Engineer: How does a small helical protein grip a hydrophobic patch ringed with charges? It has to cover leucines and a phenylalanine while accommodating the arginines and glutamates beside them. That is the problem posed by this LytTR family transcriptional regulator from a Flavobacteriales bacterium.

Target sequence: MHAPALPLLLRSTTGWVFVDLRSILCLRAEDKYARLHRTDGSSLVVLHTLNDLEARIGCNARIGDLLFVRAHRSSIVAIHHACAIHDHQEIEFRNGERISFSRRLWPFLRELAGTIHATPSALHTA

Starting 76-residue minibinder: MSFKALLVSAHNKLATASMEDVPAYVEEFAEELKGQSRENRRRFLRAVREVARMEGPDSVWARFAELLGRKLAALD

Modelled complex:
């Protein structure tokens, strides 16, 4: 059980937007700003860098089971929405998207994978 | 902070860190790891050391692993 998390307050092109952290699928660099993709398929441009967003998310995500990973320089992903981690360095999400990650993430993903969801081979062999 | 959150935080911070950041990060994570089991401290350090081997002895990861290992040994 997680305590109530404050929504993330972000600047968009037309004003301030409160964003529920649970609704974020990923954040991708887009020119000097970032595009925020939501689990419902919508997206918006936010007037923040990925570094700034990472810091803001880090503060808020401490109080929940939300895990936002810097997959590489241009992407932050909500790994709690991940369905699979593939050997060729891709994280797959429920909508079928695959996002590559740097090789340095492997040791951390191995420690995480046993605690995020059941191993596919264990389900397969059981 | 949960162990899973600590793993993610460490990866994210070290991936973009300079060598100047390392002493402060060591203090931060050593403090957070006081609330974790001995097993989890070992798992955390193992993950960091594996990256340090990938990145080399002059890397931020190697320096962080060295200093953090000393701090955690003092707790045990």

Analyst: Every structure and binding effect here is a computational judgment of a modelled interface, with nothing measured. The binder meets the target mainly through helices 1 and 3, with Trp61 reaching in from helix 4. Each mutant is compared with the parent sequence, meaning the best design so far.

Engineer: What happens with N12E in helix 1, together with W61V?

Analyst: The modelled interface deteriorates sharply. Binder Asn12 hydrogen-bonds to the backbone of target Phe68 and Arg70, while Trp61 rests against target Arg104 and Phe108. The mutant has no reliable placement. Glutamate lacks the amide's hydrogen-bond donor and valine covers far less surface, so either swap could be responsible.

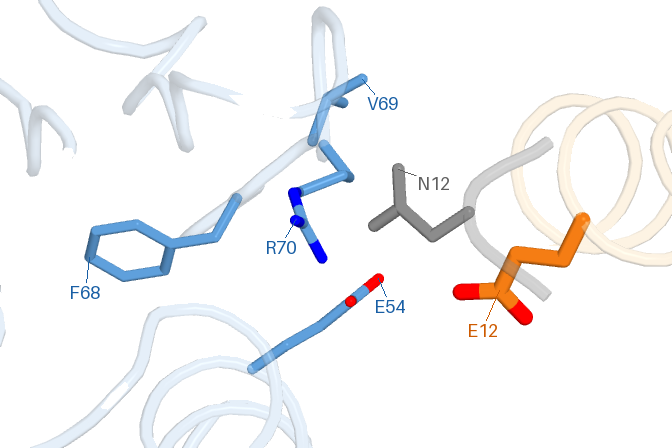
N12E beside target Glu54, Phe68, Val69 and Arg70, with the old side chain gray, the new one orange and target residues blue. Each close-up shows one of several predicted models, with close polar atoms joined by dashes; the description keeps to bonds found in a majority of the models.

Engineer: What about F3L, early in helix 1?

Analyst: The predicted effect is strongly negative. Binder Phe3 has no consistent target contact, and leucine only grazes target Thr115. Binder Glu55 also loses its packing against target Arg104, but these changes hardly explain so large a drop.

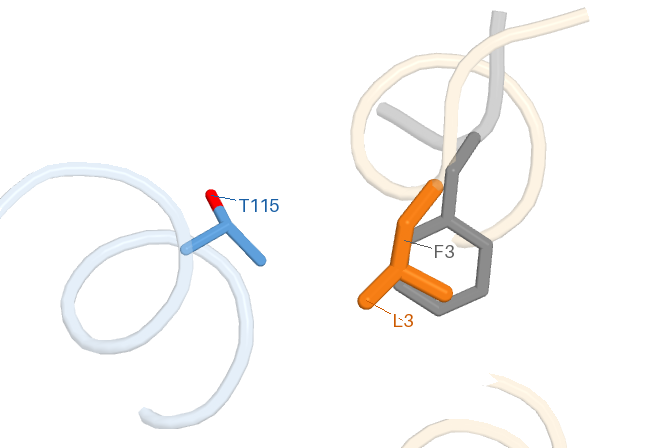
F3L with target Thr115.

Engineer: And A5M with T16K, both in helix 1?

Analyst: The modelled interface improves. Binder Ala5 only brushes target Leu67, whereas the longer methionine settles against it. Thr16 skims target Arg70, while lysine forms a salt bridge with target Glu54. The gain comes despite that lysine lying near the like-charged Arg70, and despite binder Glu55 losing its packing against target Arg104. Neither swap can take sole credit, and both enter the parent sequence.

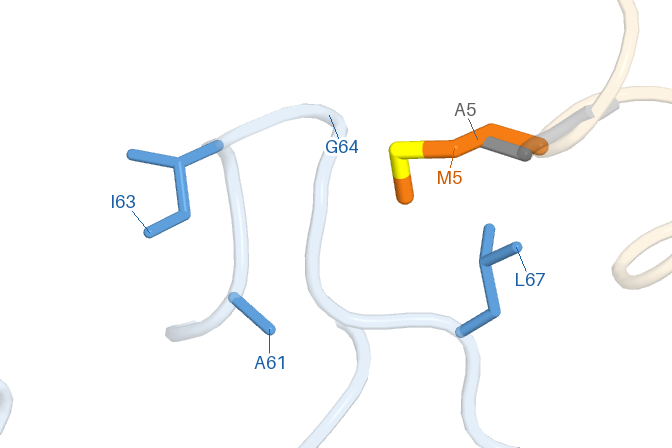
A5M near target Ala61, Ile63, Gly64 and Leu67.

Engineer: What does H11Y do in the same helix?

Analyst: It is predicted to improve binding. Binder His11 lies against target Leu105 and Phe108. Tyrosine keeps those contacts and extends to Val69 and Arg104, and binder Glu55 regains its packing against Arg104. The larger, less polar ring probably fills this mostly hydrophobic recess better. Tyr11 joins the parent sequence.

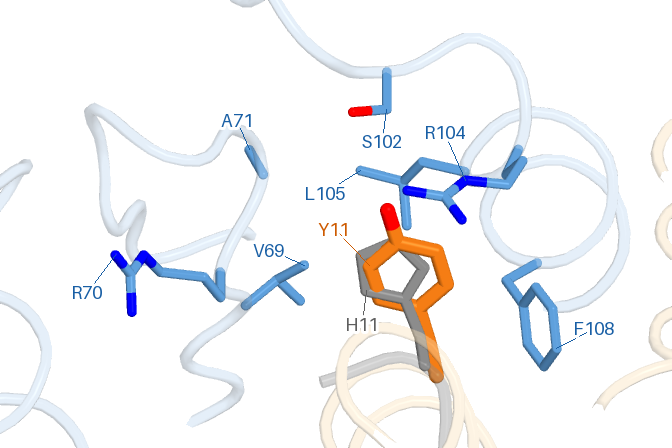
H11Y among target Val69, Arg104, Leu105 and Phe108.

Engineer: How does Y11W compare?

Analyst: The predicted effect is negative. Tryptophan keeps target Arg104, Leu105 and Phe108 and hydrogen-bonds to the Arg70 backbone, but gives up Val69. Binder Met5 also loses target Leu67, and binder Val48 loses Phe108. The double ring may be bulky enough to displace the surrounding packing, so tyrosine stays.

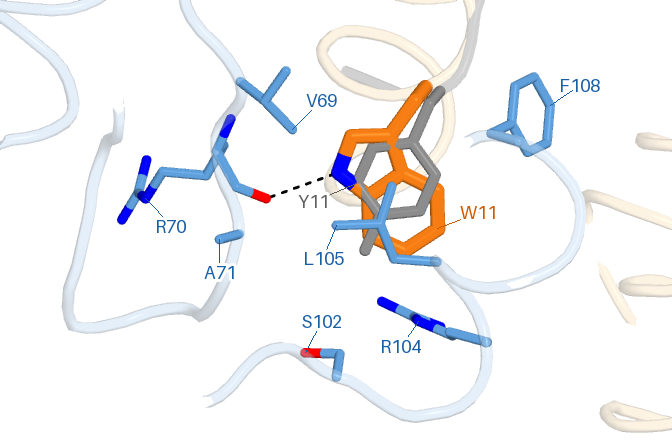
Y11W among target Val69, Arg70, Arg104, Leu105 and Phe108.

Engineer: Take S2T in the opening loop, with A47F in helix 3.

Analyst: That pair is predicted to impair binding severely. Binder Ser2 makes no lasting target contact, while Ala47 sits against target Pro107 and Phe108. The mutant's position on the target is uncertain. A phenyl ring could crowd a space that suits a methyl group, though the swaps are not separated.

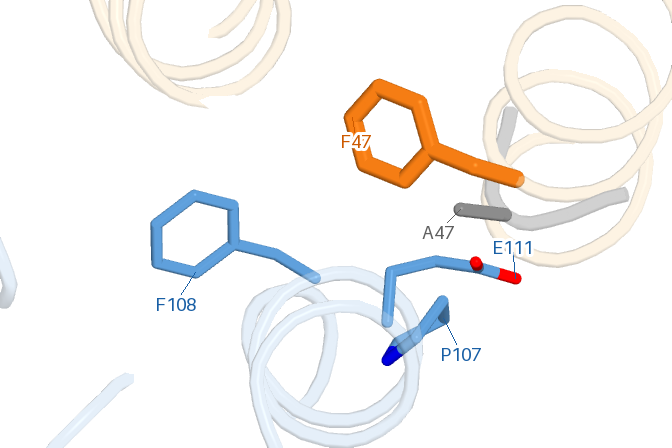
A47F near target Pro107, Phe108 and Glu111.

Engineer: What comes of N12F plus E50D?

Analyst: The modelled interface deteriorates greatly, leaving no dependable arrangement. Phenylalanine's side chain cannot reproduce binder Asn12's hydrogen bonds to the target backbone. In helix 3, Glu50 touches target Pro107 and forms a salt bridge with Arg110, which the shorter aspartate might struggle to reach. Either loss could contribute.

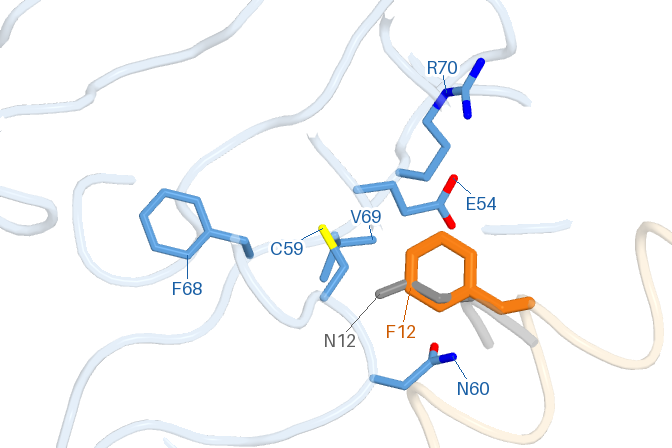
N12F near target Glu54, Phe68, Val69 and Arg70.

Engineer: And K16L alone?

Analyst: It is predicted to impair binding. Binder Lys16's salt bridge with target Glu54 disappears, and leucine makes only glancing contact with Glu54 and Arg70. This polar edge seems to suit a positive charge better than a hydrophobic group, so the parent sequence keeps lysine.

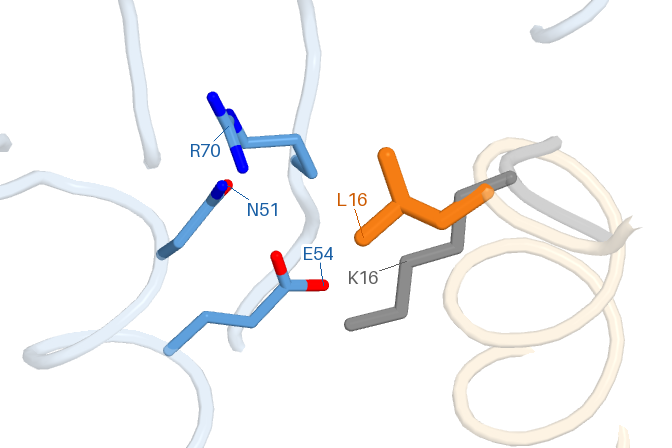
K16L near target Asn51, Glu54 and Arg70.

Engineer: How about Y11F combined with V51I in helix 3?

Analyst: The predicted effect is negative and large. Both new side chains keep their predecessors' partners, which for binder position 51 are target Arg104, Pro107 and Phe108. Elsewhere, binder Ala10 gains Phe108, but Trp61 loses it and Glu55 loses its packing against Arg104. That suggests shifted packing, without showing which swap causes it.

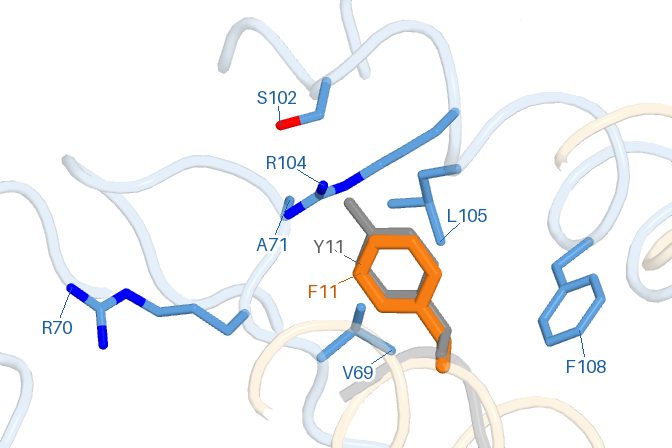
Y11F among target Val69, Arg104, Leu105 and Phe108.

Engineer: What does R46K do in helix 3?

Analyst: The predicted effect is essentially neutral. Lysine forms the same salt bridge with target Glu111 as binder Arg46, so either long, positive side chain appears to serve. The parent sequence is unchanged.

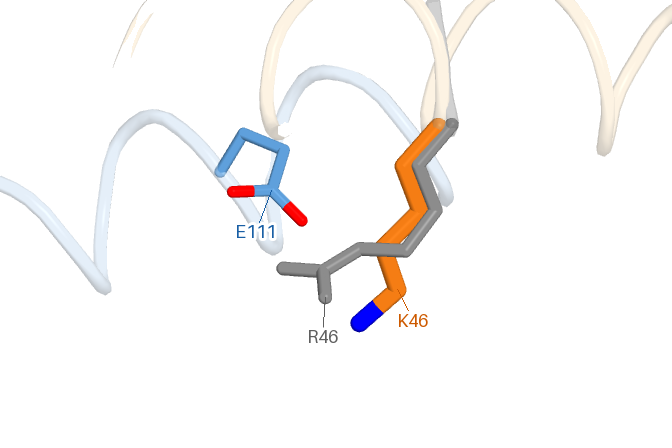
R46K with target Glu111.

Engineer: And the neighbouring swaps E50P and V51W?

Analyst: Together they are predicted to impair binding heavily, and the complex cannot be modelled with confidence. Proline removes the charge that binder Glu50 offers target Arg110 and tends to disrupt helices. Tryptophan adds considerable bulk where Val51 meets target Arg104, Pro107 and Phe108. Both are plausible causes.

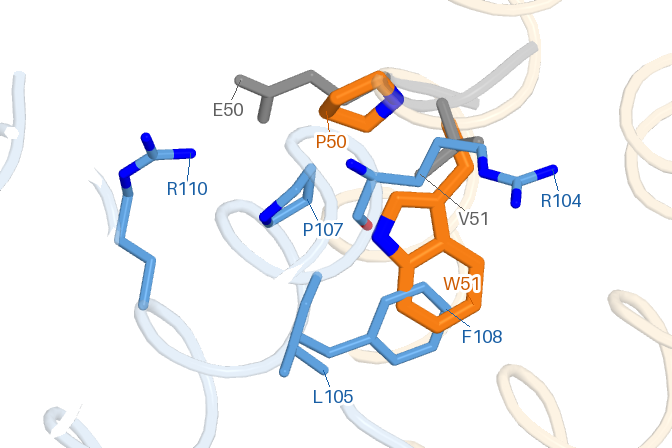
V51W and E50P laid onto the parent's pose, near target Arg104, Pro107, Phe108 and Arg110.

Engineer: What is the outcome for Y11E with A47M?

Analyst: The modelled interface deteriorates badly. Binder Glu11 forms a salt bridge with target Arg104 and still touches Leu105 and Phe108, but loses Val69. Met47 adds target Glu111 to alanine's contacts. Meanwhile, binder Val48, Val51 and Trp61 all lose target Phe108, although Val8 gains it. A charge in the hydrophobic recess, extra bulk at position 47, or both may disturb the cluster around that ring.

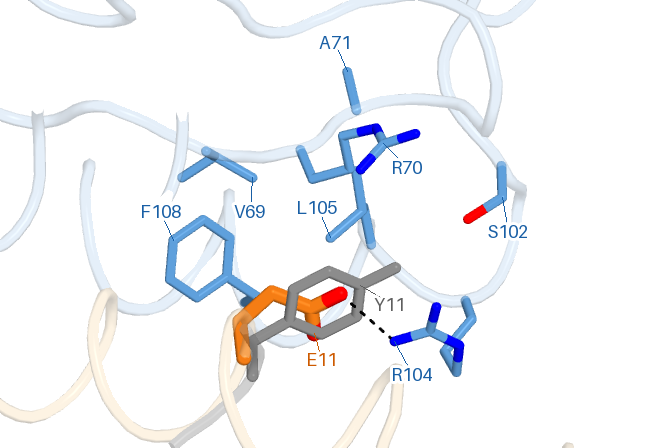
Y11E among target Val69, Arg104, Leu105 and Phe108.

Engineer: What about Y11N by itself?

Analyst: The predicted effect is strongly negative. Asparagine hydrogen-bonds to the backbone of target Arg70 and retains Leu105 and Phe108, but no longer reaches Val69 or Arg104. Binder Glu55 loses its packing against Arg104 too. The new hydrogen bond apparently cannot make up for the missing ring.

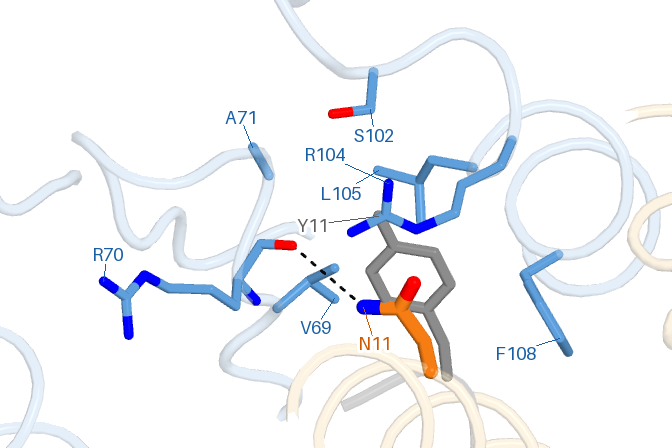
Y11N among target Val69, Arg70, Arg104, Leu105 and Phe108.

Engineer: How does K4I fare in helix 1?

Analyst: It is predicted to impair binding greatly. Isoleucine touches target Leu67 and Leu112 just as binder Lys4 does, yet binder Met5 and Val8 both lose Leu67, while Tyr11 gains a hydrogen bond to the target's Arg70 backbone. The branched side chain may tilt the helix where lysine's flexible stem lies comfortably.

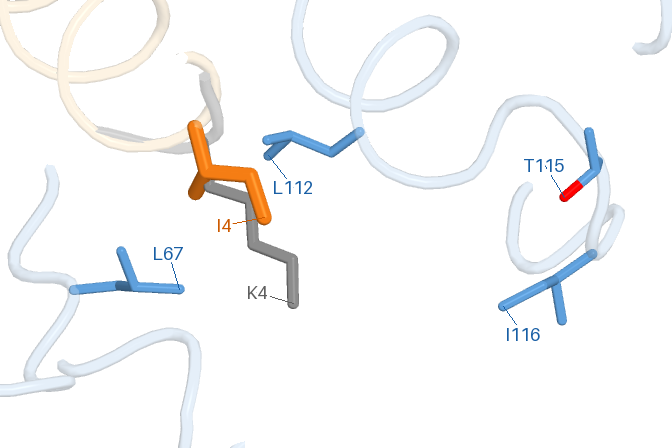
K4I near target Leu67, Leu112, Thr115 and Ile116.

Engineer: And Y11F on its own?

Analyst: The modelled interface holds about level, and tyrosine stays. Phenylalanine keeps target Val69, Arg104, Leu105 and Phe108, suggesting that the ring matters and the hydroxyl is dispensable. It also implicates V51I in the earlier paired loss, either alone or through the combination.

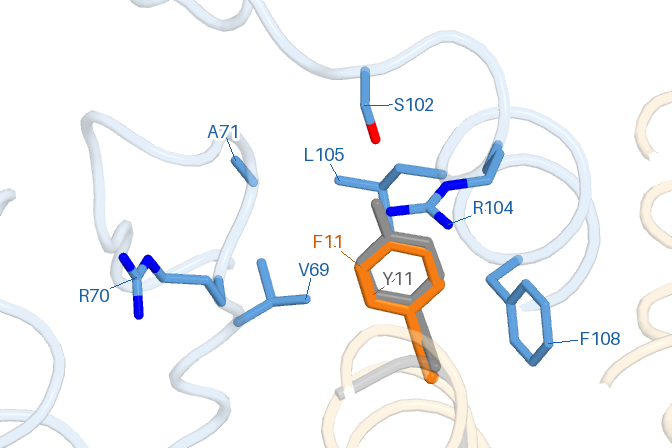
Y11F beside target Val69, Arg104, Leu105 and Phe108.

Engineer: What happens when L7F in helix 1 accompanies A47Y?

Analyst: The predicted effect is severely negative, with no trustworthy docking. In the parent sequence, Leu7 nestles against target Phe108, Glu111 and Leu112, and Ala47 also borders Phe108. Added rings may overfill this region. Every enlargement of Ala47 so far accompanies a large loss, though always alongside another swap.

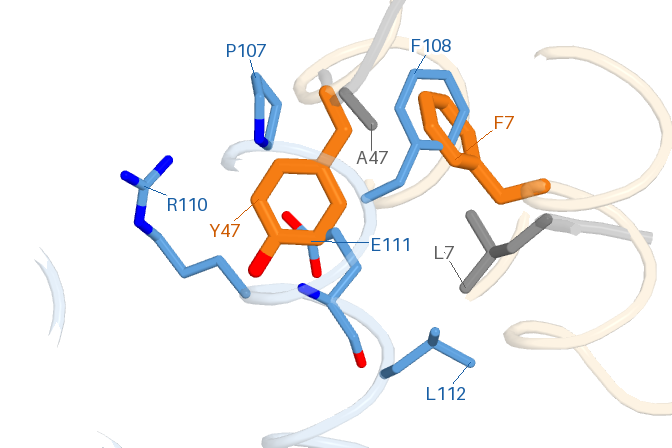
A47Y and L7F laid onto the parent's pose, near target Pro107, Phe108, Glu111 and Leu112.

Engineer: What about R43Y in helix 3?

Analyst: The modelled interface deteriorates drastically, and the binder's placement becomes unreliable. Binder Arg43 lies along target Glu111, forms a salt bridge with it and hydrogen-bonds to its backbone. Tyrosine has neither the charge nor the flexibility, which probably costs the binder an anchor.

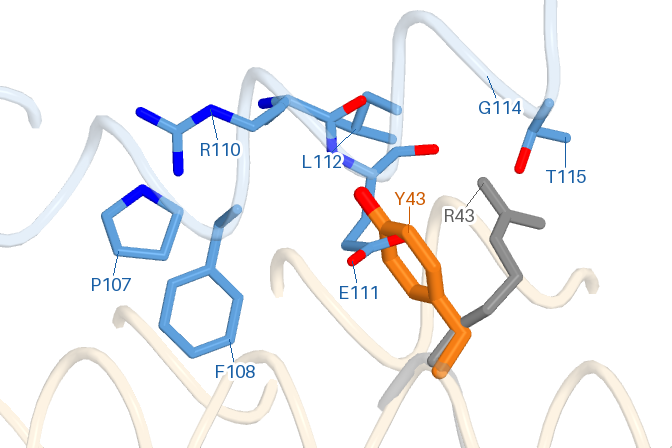
R43Y laid onto the parent's pose, near target Phe108, Glu111, Leu112 and Thr115.

Engineer: And N12Q together with R38P in helix 3?

Analyst: They are predicted to impair binding. Binder Gln12 keeps the hydrogen bond to the backbone of target Arg70, adds one to Glu54 and touches Val69, but loses the bond to Phe68. Binder position 38 has no regular target contact before or after. The longer amide may fit less well, or proline may disturb the helix.

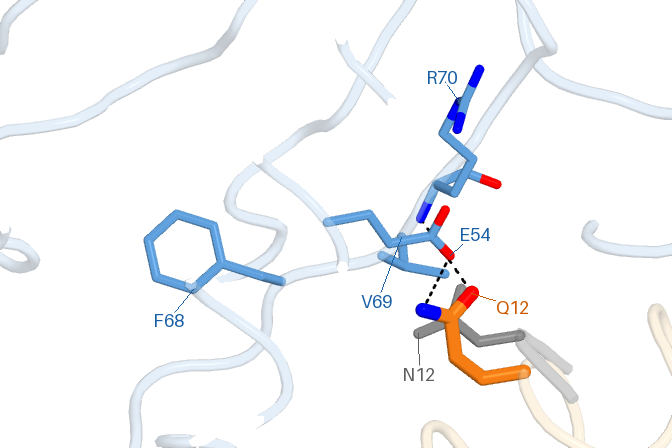
N12Q near target Glu54, Phe68, Val69 and Arg70.

Engineer: What do L7I and V8P do to helix 1?

Analyst: The predicted effect is negative by a wide margin. Binder Ile7 keeps target Phe108 but loses Glu111 and Leu112. Val8 fits against target Leu67, Val69 and Leu112, whereas proline only skims Leu67, Phe68 and Val69. Binder Lys4 trades Leu67 for a salt bridge with target Asp65. Binder Phe3 and Arg43 gain target Thr115, while Arg43 loses its bond to the Glu111 backbone. The helix seems to shift, though neither swap is isolated.

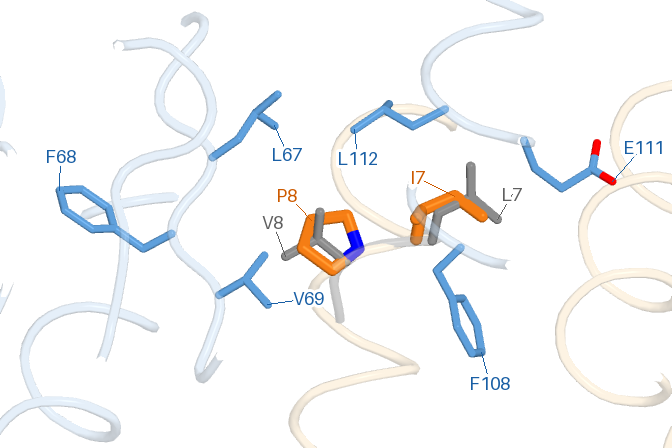
V8P and L7I near target Leu67, Val69, Phe108 and Leu112.

Engineer: Which design comes out best overall?

Analyst: The one carrying A5M, H11Y and T16K. Its interface is modelled with confidence, and its predicted binding is far better than the starting design's.

Final sequence: MSFKMLLVSAYNKLAKASMEDVPAYVEEFAEELKGQSRENRRRFLRAVREVARMEGPDSVWARFAELLGRKLAALD

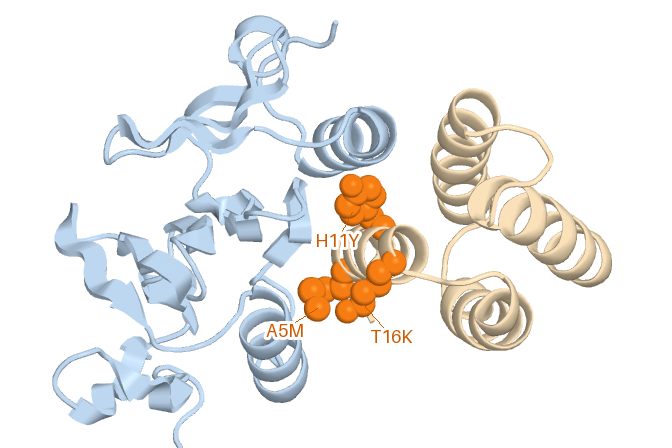
The whole final complex, with the target pale blue, the binder pale orange and side chains that differ from the start as orange spheres.

Engineer: So what does this target want from a binder?

Analyst: The predictions favor a close hydrophobic fit around target Phe108, supplied by binder Leu7, Ala47, Val48, Val51 and Trp61, with tyrosine or phenylalanine at position 11 reaching across to target Val69. Binder Lys4's stem, Met5 and Val8 cover target Leu67.

At the rim, they favor matched charges: binder Lys16 for target Glu54, and Arg43 plus arginine or lysine at position 46 for target Glu111. Binder Glu50 pairs with target Arg110, and Asn12 offers a short amide to the backbone of target Phe68 and Arg70, although the evidence for both comes from paired swaps.

The predictions argue against tryptophan or a small polar residue at binder position 11, isoleucine at 4, tyrosine at 43, and leucine at 3 or 16. Less certainly, they discourage extra bulk at 47 and 51 and proline within the helices. A new hydrogen bond or salt bridge is not favored when it comes at the expense of the central packing.